# Edits to a minibinder against the addiction module toxin RelE

The target was the addiction module toxin RelE from the PVC group.

Target sequence: MFIKDMLNEELQNSIQIRKDYEQALRNIPKGSLVRKIIGGHEYFYLACRNGSKVQFNYLGKLDKASIDKYDQARIYRARYRKKLSEVDQQIKFIKKALNG

Starting binder sequence: NQREFLEEILGILERILRILKAMMSEESFEFSQQNGSYGFSSEEIIRRIEKVEEHIEWVLEQLEEEDEQ

All structures and binding outcomes described here were computed, and none was measured experimentally.

## F5W, S28V, Y38N and F40M

In the starting binder, F5 rested on target I3 and the loop residue F40 on target Q16 and I17. S28 only grazed target Y76 and Y80, as Y38 did target D20 and Y80. When evaluated, the mutant carrying F5W, S28V, Y38N and F40M was predicted to bind far more weakly than the parent sequence. It could not be placed reliably on the target, and no single edit could be blamed.

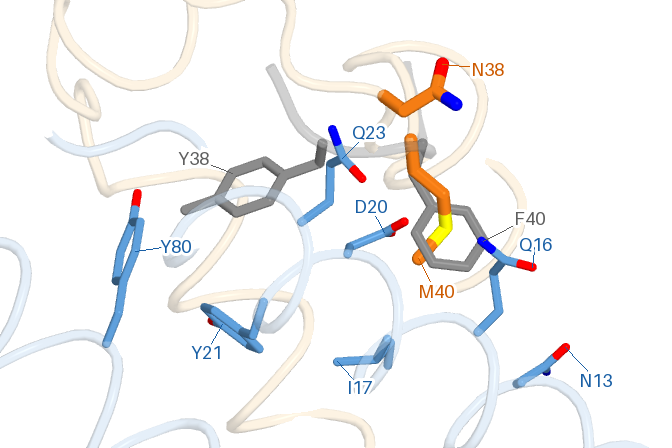
Binder edits F40M and Y38N near target Q16, I17, D20 and Y80, with old side chains in gray, new ones in orange and target residues in blue. Only one of the repeated predictions is pictured each time, with dashes for its possible hydrogen bonds; the text counts only contacts that most of the models share.

## I19Y

I19, in the binder's first helix, lay against target I17 and V87. The predicted effect of I19Y on binding, judged against the parent sequence, was a large reduction. No dependable binding arrangement emerged. The long, rigid tyrosine may have been poorly oriented for this site, but there were no contacts to confirm this.

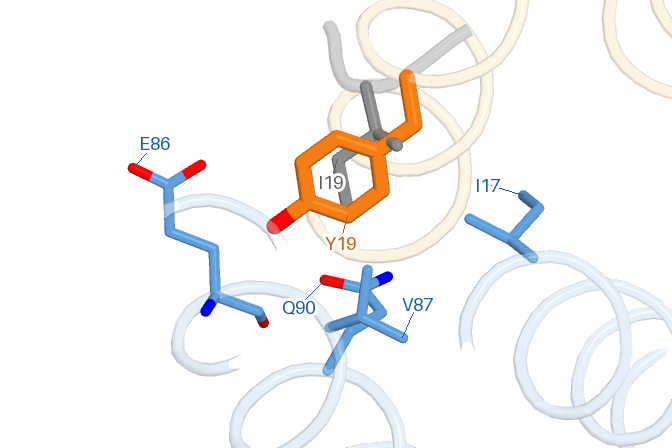
Binder edit I19Y beside target I17, E86, V87 and Q90.

## R48I

R48, in the binder's third helix, formed a salt bridge with target E10 and touched target N13. Introducing R48I brought a steep decline in predicted binding. The mutant had no well-defined position on the target, plausibly because isoleucine offered neither the reach nor the charge to engage an acidic side chain.

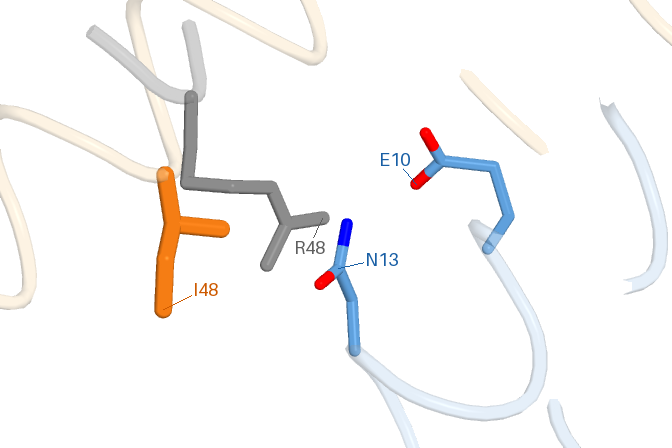
Binder edit R48I beside target E10 and N13.

## I12V and F31H

Binder I12 contacted target F93 and I94 and made a backbone hydrogen bond with target Q90, while F31, in the second helix, had no consistent partner. The mutant with I12V and F31H was expected to bind about as tightly as the parent sequence, which was retained. V12 touched the same target residues without the hydrogen bond, and H31 remained unengaged. Small gains and losses elsewhere apparently balanced.

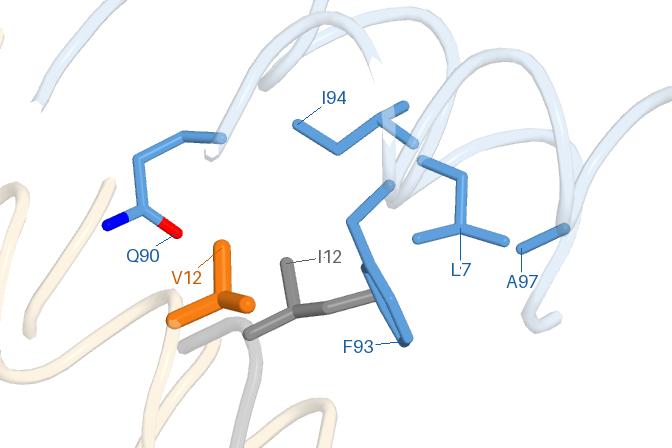
Binder edit I12V beside target Q90, F93 and I94.

## I16Y

I16, in the binder's first helix, lay against target E10 and Q90. Against the target, the I16Y mutant was predicted to perform far worse than the parent sequence. No credible complex was obtained, suggesting that an aromatic ring was too bulky for the space between these residues.

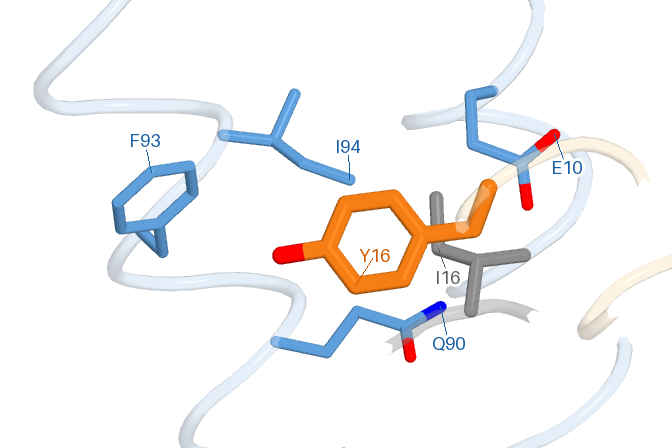
Binder edit I16Y beside target E10, Q90, F93 and I94.

## I16N

The same binder isoleucine offered no side-chain hydrogen bonds to its polar neighbors, target E10 and Q90. On evaluation, I16N was predicted to bind more strongly than the parent sequence. N16 hydrogen bonded to target E10, S14 and Q90. Similar in size to isoleucine, but able to donate and accept hydrogen bonds, asparagine probably satisfied groups that had merely been covered before. This mutant became the parent sequence.

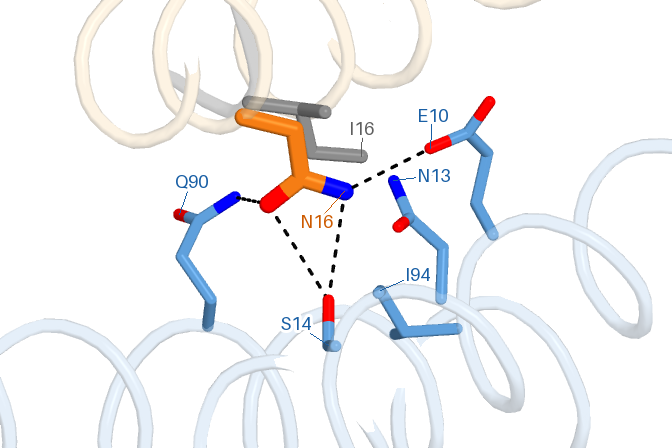
Binder edit I16N among target E10, N13, S14 and Q90.

## V52R

V52, in the binder's third helix, only brushed target E10 and N13. Judged against the parent sequence, the computed effect of V52R was a reduction in binding. R52 formed salt bridges with target E9 and E10, but binder H55 lost its hydrogen bond to target E10, binder I19 left target V87, and binder E26 left target Y80. In this background, the new charge pairs apparently did not repay the rearrangement.

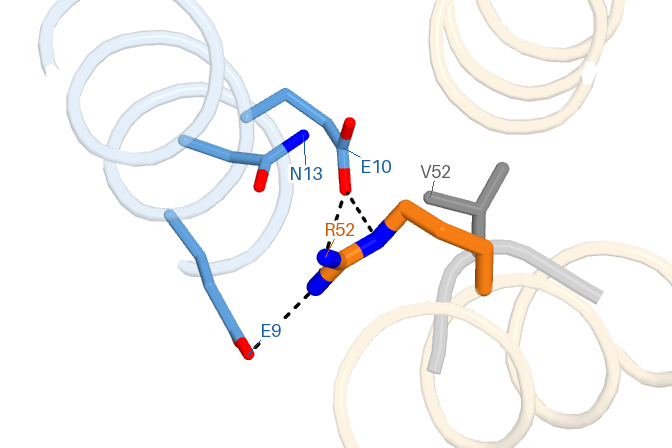
Binder edit V52R beside target E9, E10 and N13.

## N16Q, I19S, L20E and F31H

Binder N16 hydrogen bonded to target E10, S14 and Q90. I19 and L20 both touched target I17, I19 also met target V87, and F31 now rested on target Y76. Introducing N16Q, I19S, L20E and F31H produced a sharp fall in predicted binding.

The binder shifted on the target. Q16 lacked the bond to target S14, S19 hydrogen bonded to target K83 and E86, E20 paired with target K83, and H31 was disengaged. Uncovering target I17 and V87 may have cost more than the polar contacts returned, although the edits could not be separated.

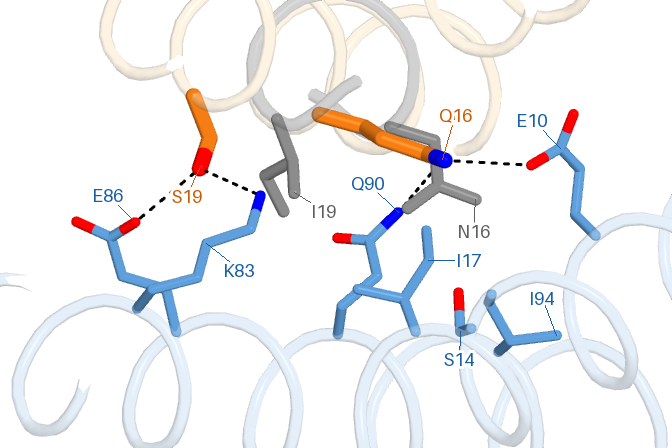
Binder edits N16Q and I19S near target E10, S14, I17, K83, E86 and Q90.

## I19V

Binder I19 spanned target I17 and V87. The I19V mutant was predicted to bind less tightly than the parent sequence. V19 kept contact with target I17 alone, and binder R15 came away from target F93. Valine, shorter by a carbon, was probably too small to bridge the site.

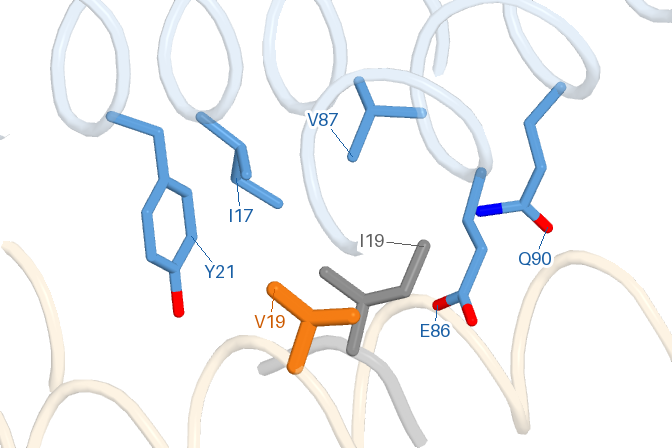
Binder edit I19V beside target I17, Y21 and V87.

## I19V, E26D, F29Y and K51R

Alongside binder I19 on target I17 and V87, E26 hydrogen bonded to target Y21 and touched target R79 and Y80. Binder F29 lay on target Y76, and K51 formed a salt bridge with target E9. In the model, the mutant with I19V, E26D, F29Y and K51R performed far worse than the parent sequence.

V19 again missed target V87, and neither D26 nor Y29 held a stable contact, whereas R51 preserved the salt bridge. The drop exceeded that of I19V alone, perhaps because the second helix had loosened.

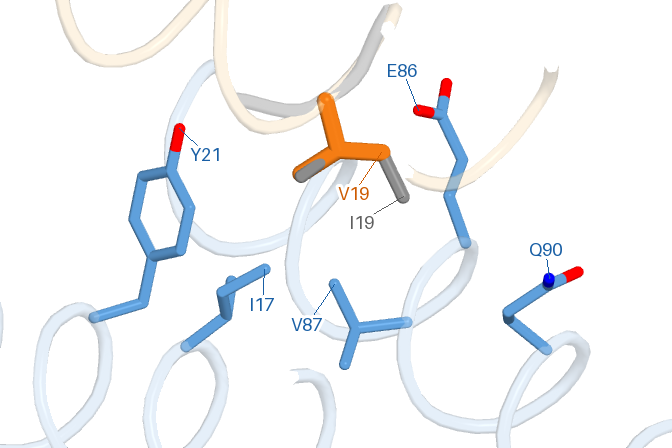
Binder edit I19V, from the combined mutant, near target I17, Y21 and V87.

## I12N and W58F

Binder I12 touched target F93 and I94, with a backbone hydrogen bond to target Q90. W58, in the third helix, covered target F2, I3 and M6. When evaluated together, I12N and W58F were predicted to bind more weakly than the parent sequence. N12 touched target Q90 and F93 without hydrogen bonding, F58 no longer reached target M6, and binder N16 lost its bond to target Q90. Either edit might have been responsible.

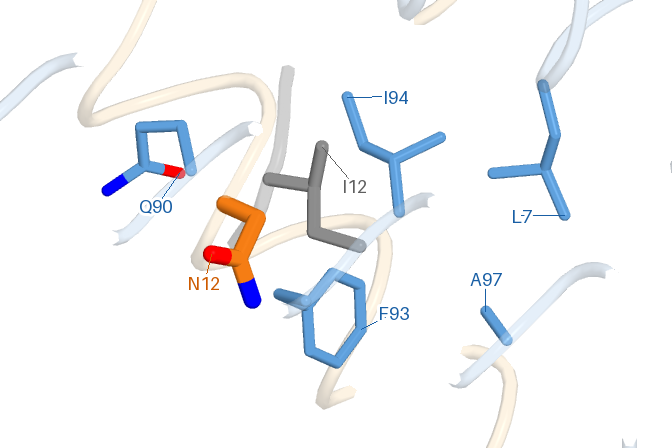
Binder edit I12N beside target Q90, F93 and I94.

## R15K

R15, in the binder's first helix, hydrogen bonded to target Q90 and leaned on target F93. The predicted effect of R15K was neutral, and the parent sequence was kept. K15 touched target Q90 without the hydrogen bond, so arginine's particular contacts seemed to contribute little.

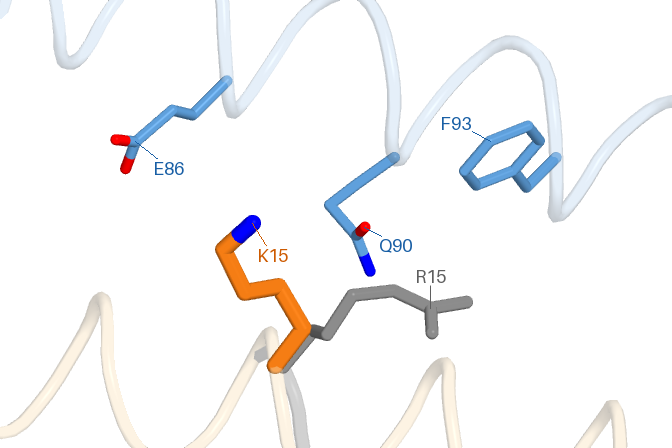
Binder edit R15K beside target E86, Q90 and F93.

## R18K and I19W

Binder R18 formed a salt bridge with target E86 while lying near the like-charged target K83, and I19 contacted target I17 and V87. Introducing R18K and I19W led to a decline in predicted binding. W19 spread over target I17, E86, V87 and Q90, but K18 had no lasting partner, and binder I9 lost target L7. The lost salt bridge or the bulk of tryptophan may have outweighed the broader contact.

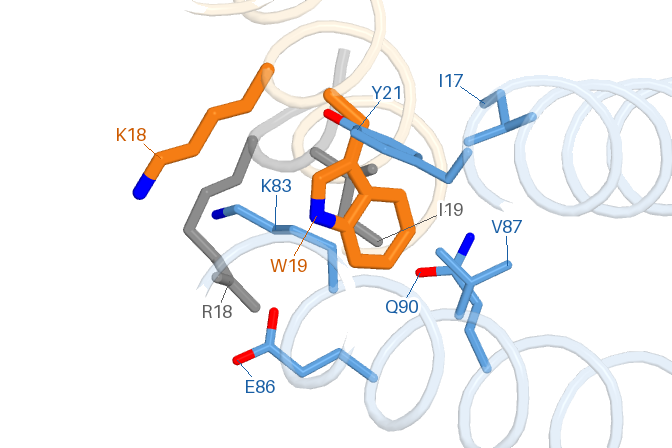
Binder edits R18K and I19W near target I17, K83, E86, V87 and Q90.

## F40L

In the parent sequence, the binder's loop residue F40 sat against target D20, Y21, A24 and Y80. The F40L mutant was expected to bind less tightly than that parent. L40 reached only target Q16 and D20, suggesting that the broad phenyl ring covered a surface that leucine could not.

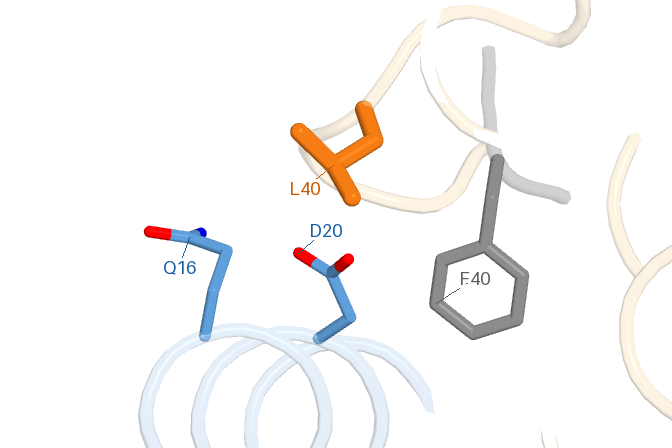
Binder edit F40L beside target Q16 and D20, with the old binder laid onto the new pose.

## I9R, N35D, R48F and V59S

Binder I9 lay on target I3 and L7, V59 lay on target M6, and N35 just skimmed target K69. Binder R48 now paired with target D20 and touched target N13 and Q16. The mutant with I9R, N35D, R48F and V59S was predicted to perform far worse than the parent sequence. Its placement was unreliable. Making nonpolar contact residues polar and removing a salt bridge were both plausible causes.

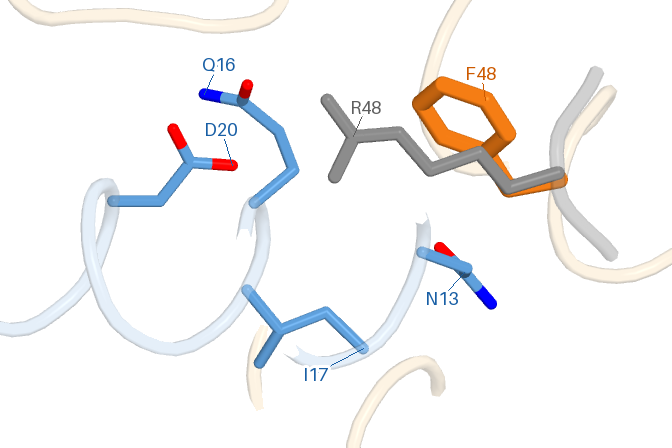
Binder edit R48F near target N13, Q16, I17 and D20, with the mutant laid onto the earlier design's pose.

## E26L and F29L

In the binder's second helix, E26 hydrogen bonded to target Y21 and touched target R79 and Y80, while F29 met target Y76. Evaluation of E26L with F29L predicted weaker binding than for the parent sequence. Neither leucine stayed in contact. Binder E27 gained a backbone hydrogen bond with target Y76 and a salt bridge with target R79, apparently too little to compensate.

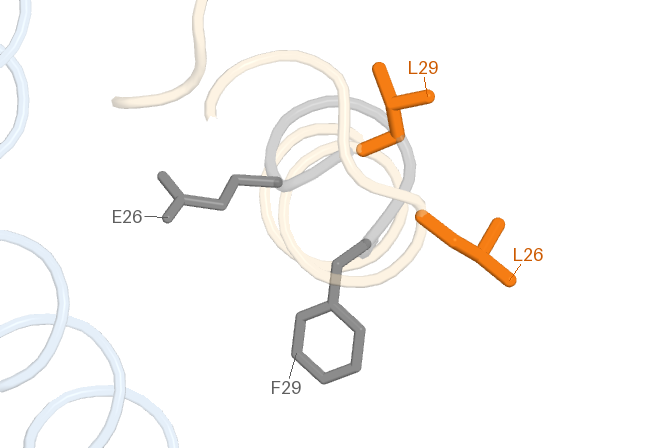
Binder edits E26L and F29L, with the old binder laid onto the new pose and no target residue close enough to be drawn.

## L13A and I19H

In the binder's first helix, L13 pressed on target E10, and I19 on target I17 and V87. The predicted effect of L13A and I19H, judged against the parent sequence, was an improvement.

A13 still touched target E10, and binder N16 gained a hydrogen bond to that residue's backbone. H19 contacted target I17, Y21 and K83 and hydrogen bonded to target Y21. Alanine may have allowed a closer approach, while histidine's compact, polar ring may have suited the mixed surface. Neither edit was tested alone, and both passed into the new parent sequence.

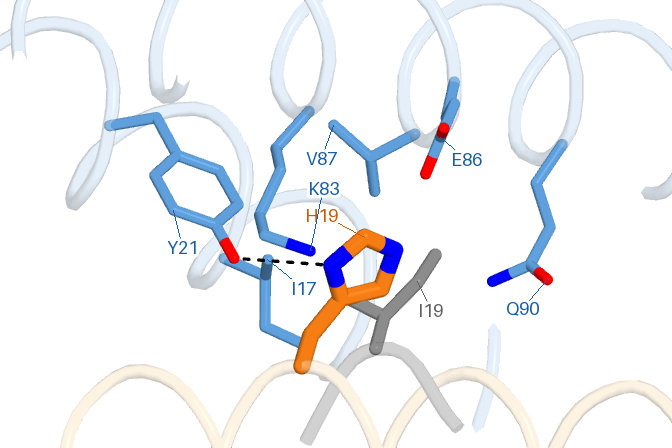
Binder edit I19H beside target I17, Y21, K83 and V87.

## F5R

F5, near the binder's N-terminus, touched target I3. Introducing F5R gave no appreciable shift in predicted binding, and the parent sequence stood. R5 also lay on target I3, presumably because its aliphatic stem could stand in for the ring at this peripheral site.

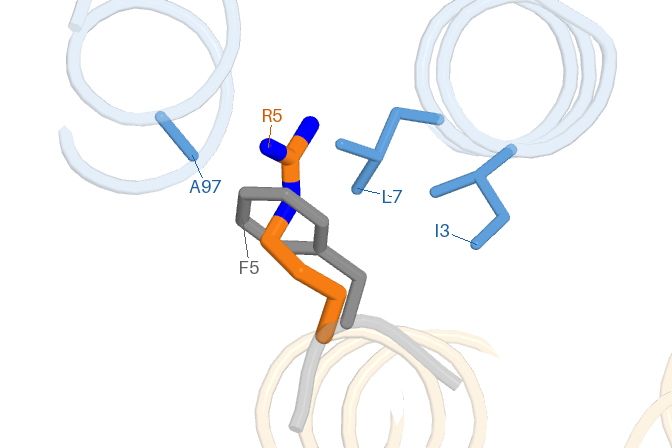
Binder edit F5R beside target I3, L7 and A97.

## I12N, M24L, Q34K and V52R

Binder I12 now touched target E10, Q90, F93 and I94, and V52 lay at the fringe of target E10 and N13. Binder M24 and Q34 had no regular partners. The mutant with I12N, M24L, Q34K and V52R was predicted to bind more tightly than the parent sequence, and all its edits were kept.

N12 hydrogen bonded to target E10, S14 and Q90 while still touching target I94. R52 formed salt bridges with target E9 and E10, and L24 and K34 remained unengaged. I12N and V52R had each appeared in a mutant with weaker predicted binding, so their value probably depended on context, perhaps on the preceding L13A and I19H edits. Individual contributions were not resolved.

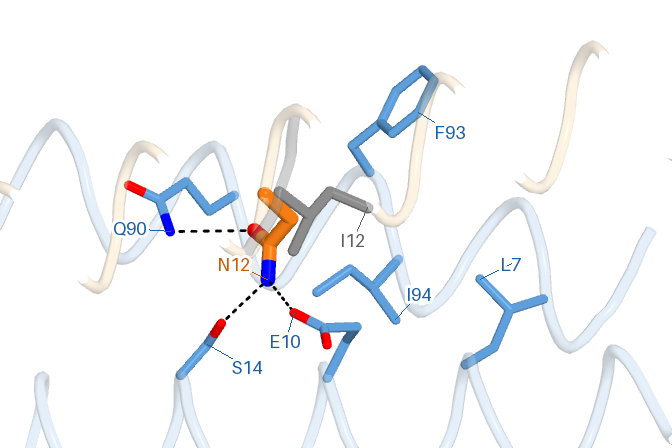
Binder edit I12N among target E10, S14, Q90 and I94.

## The final design and the target's preferences

This last mutant was the best overall, with a confidently modelled interface and far better predicted binding than the starting binder. It carried I12N, L13A, N16 from the I16N edit, I19H, M24L, Q34K and V52R.

Final binder sequence: NQREFLEEILGNAERNLRHLKAMLSEESFEFSQKNGSYGFSSEEIIRRIEKREEHIEWVLEQLEEEDEQ

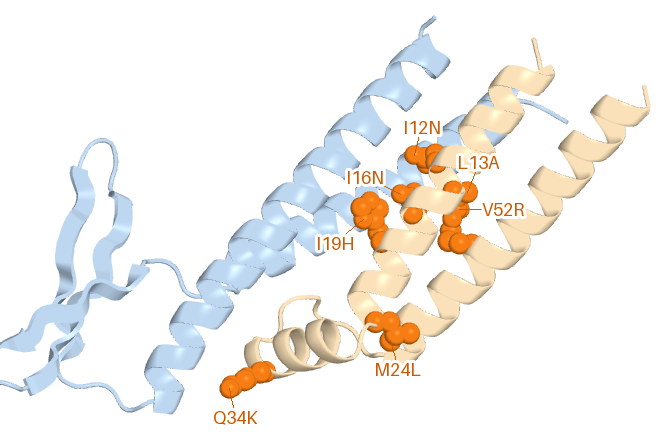
The final complex, with the target in pale blue, the binder in pale orange and side chains that differ from the start as orange spheres.

The predictions favored a polar center flanked by nonpolar contacts. Compact amides at binder positions 12 and 16 hydrogen bonded around target E10, N13, S14 and Q90, with alanine beside them at position 13. Only asparagine at position 16 was shown to help on its own. Histidine at binder position 19 combined contact with target I17 and V87 with hydrogen bonds to target Y21 and Q90.

On one flank, binder L6, I9 and W58 covered the nonpolar patch of target I3, M6 and L7. On the other, binder M23 lay on target I17 and Y21, F31 on target Y76, and Y38 and F40 around target D20. Arginine at binder position 48 paired with target D20, and arginine at position 52 with target E9 and E10, though the latter was unfavorable when added alone to an earlier parent. Binder positions 5 and 15 tolerated the single edits tried.

The predictions disfavored tyrosine at binder position 16 or 19, valine at 19, leucine at 40, loss of the arginine at 48, and joint replacement of E26 and F29. New salt bridges or broader contacts were not enough in themselves, and the favored designs were those that added hydrogen bonds at the center while keeping the nonpolar flanks covered.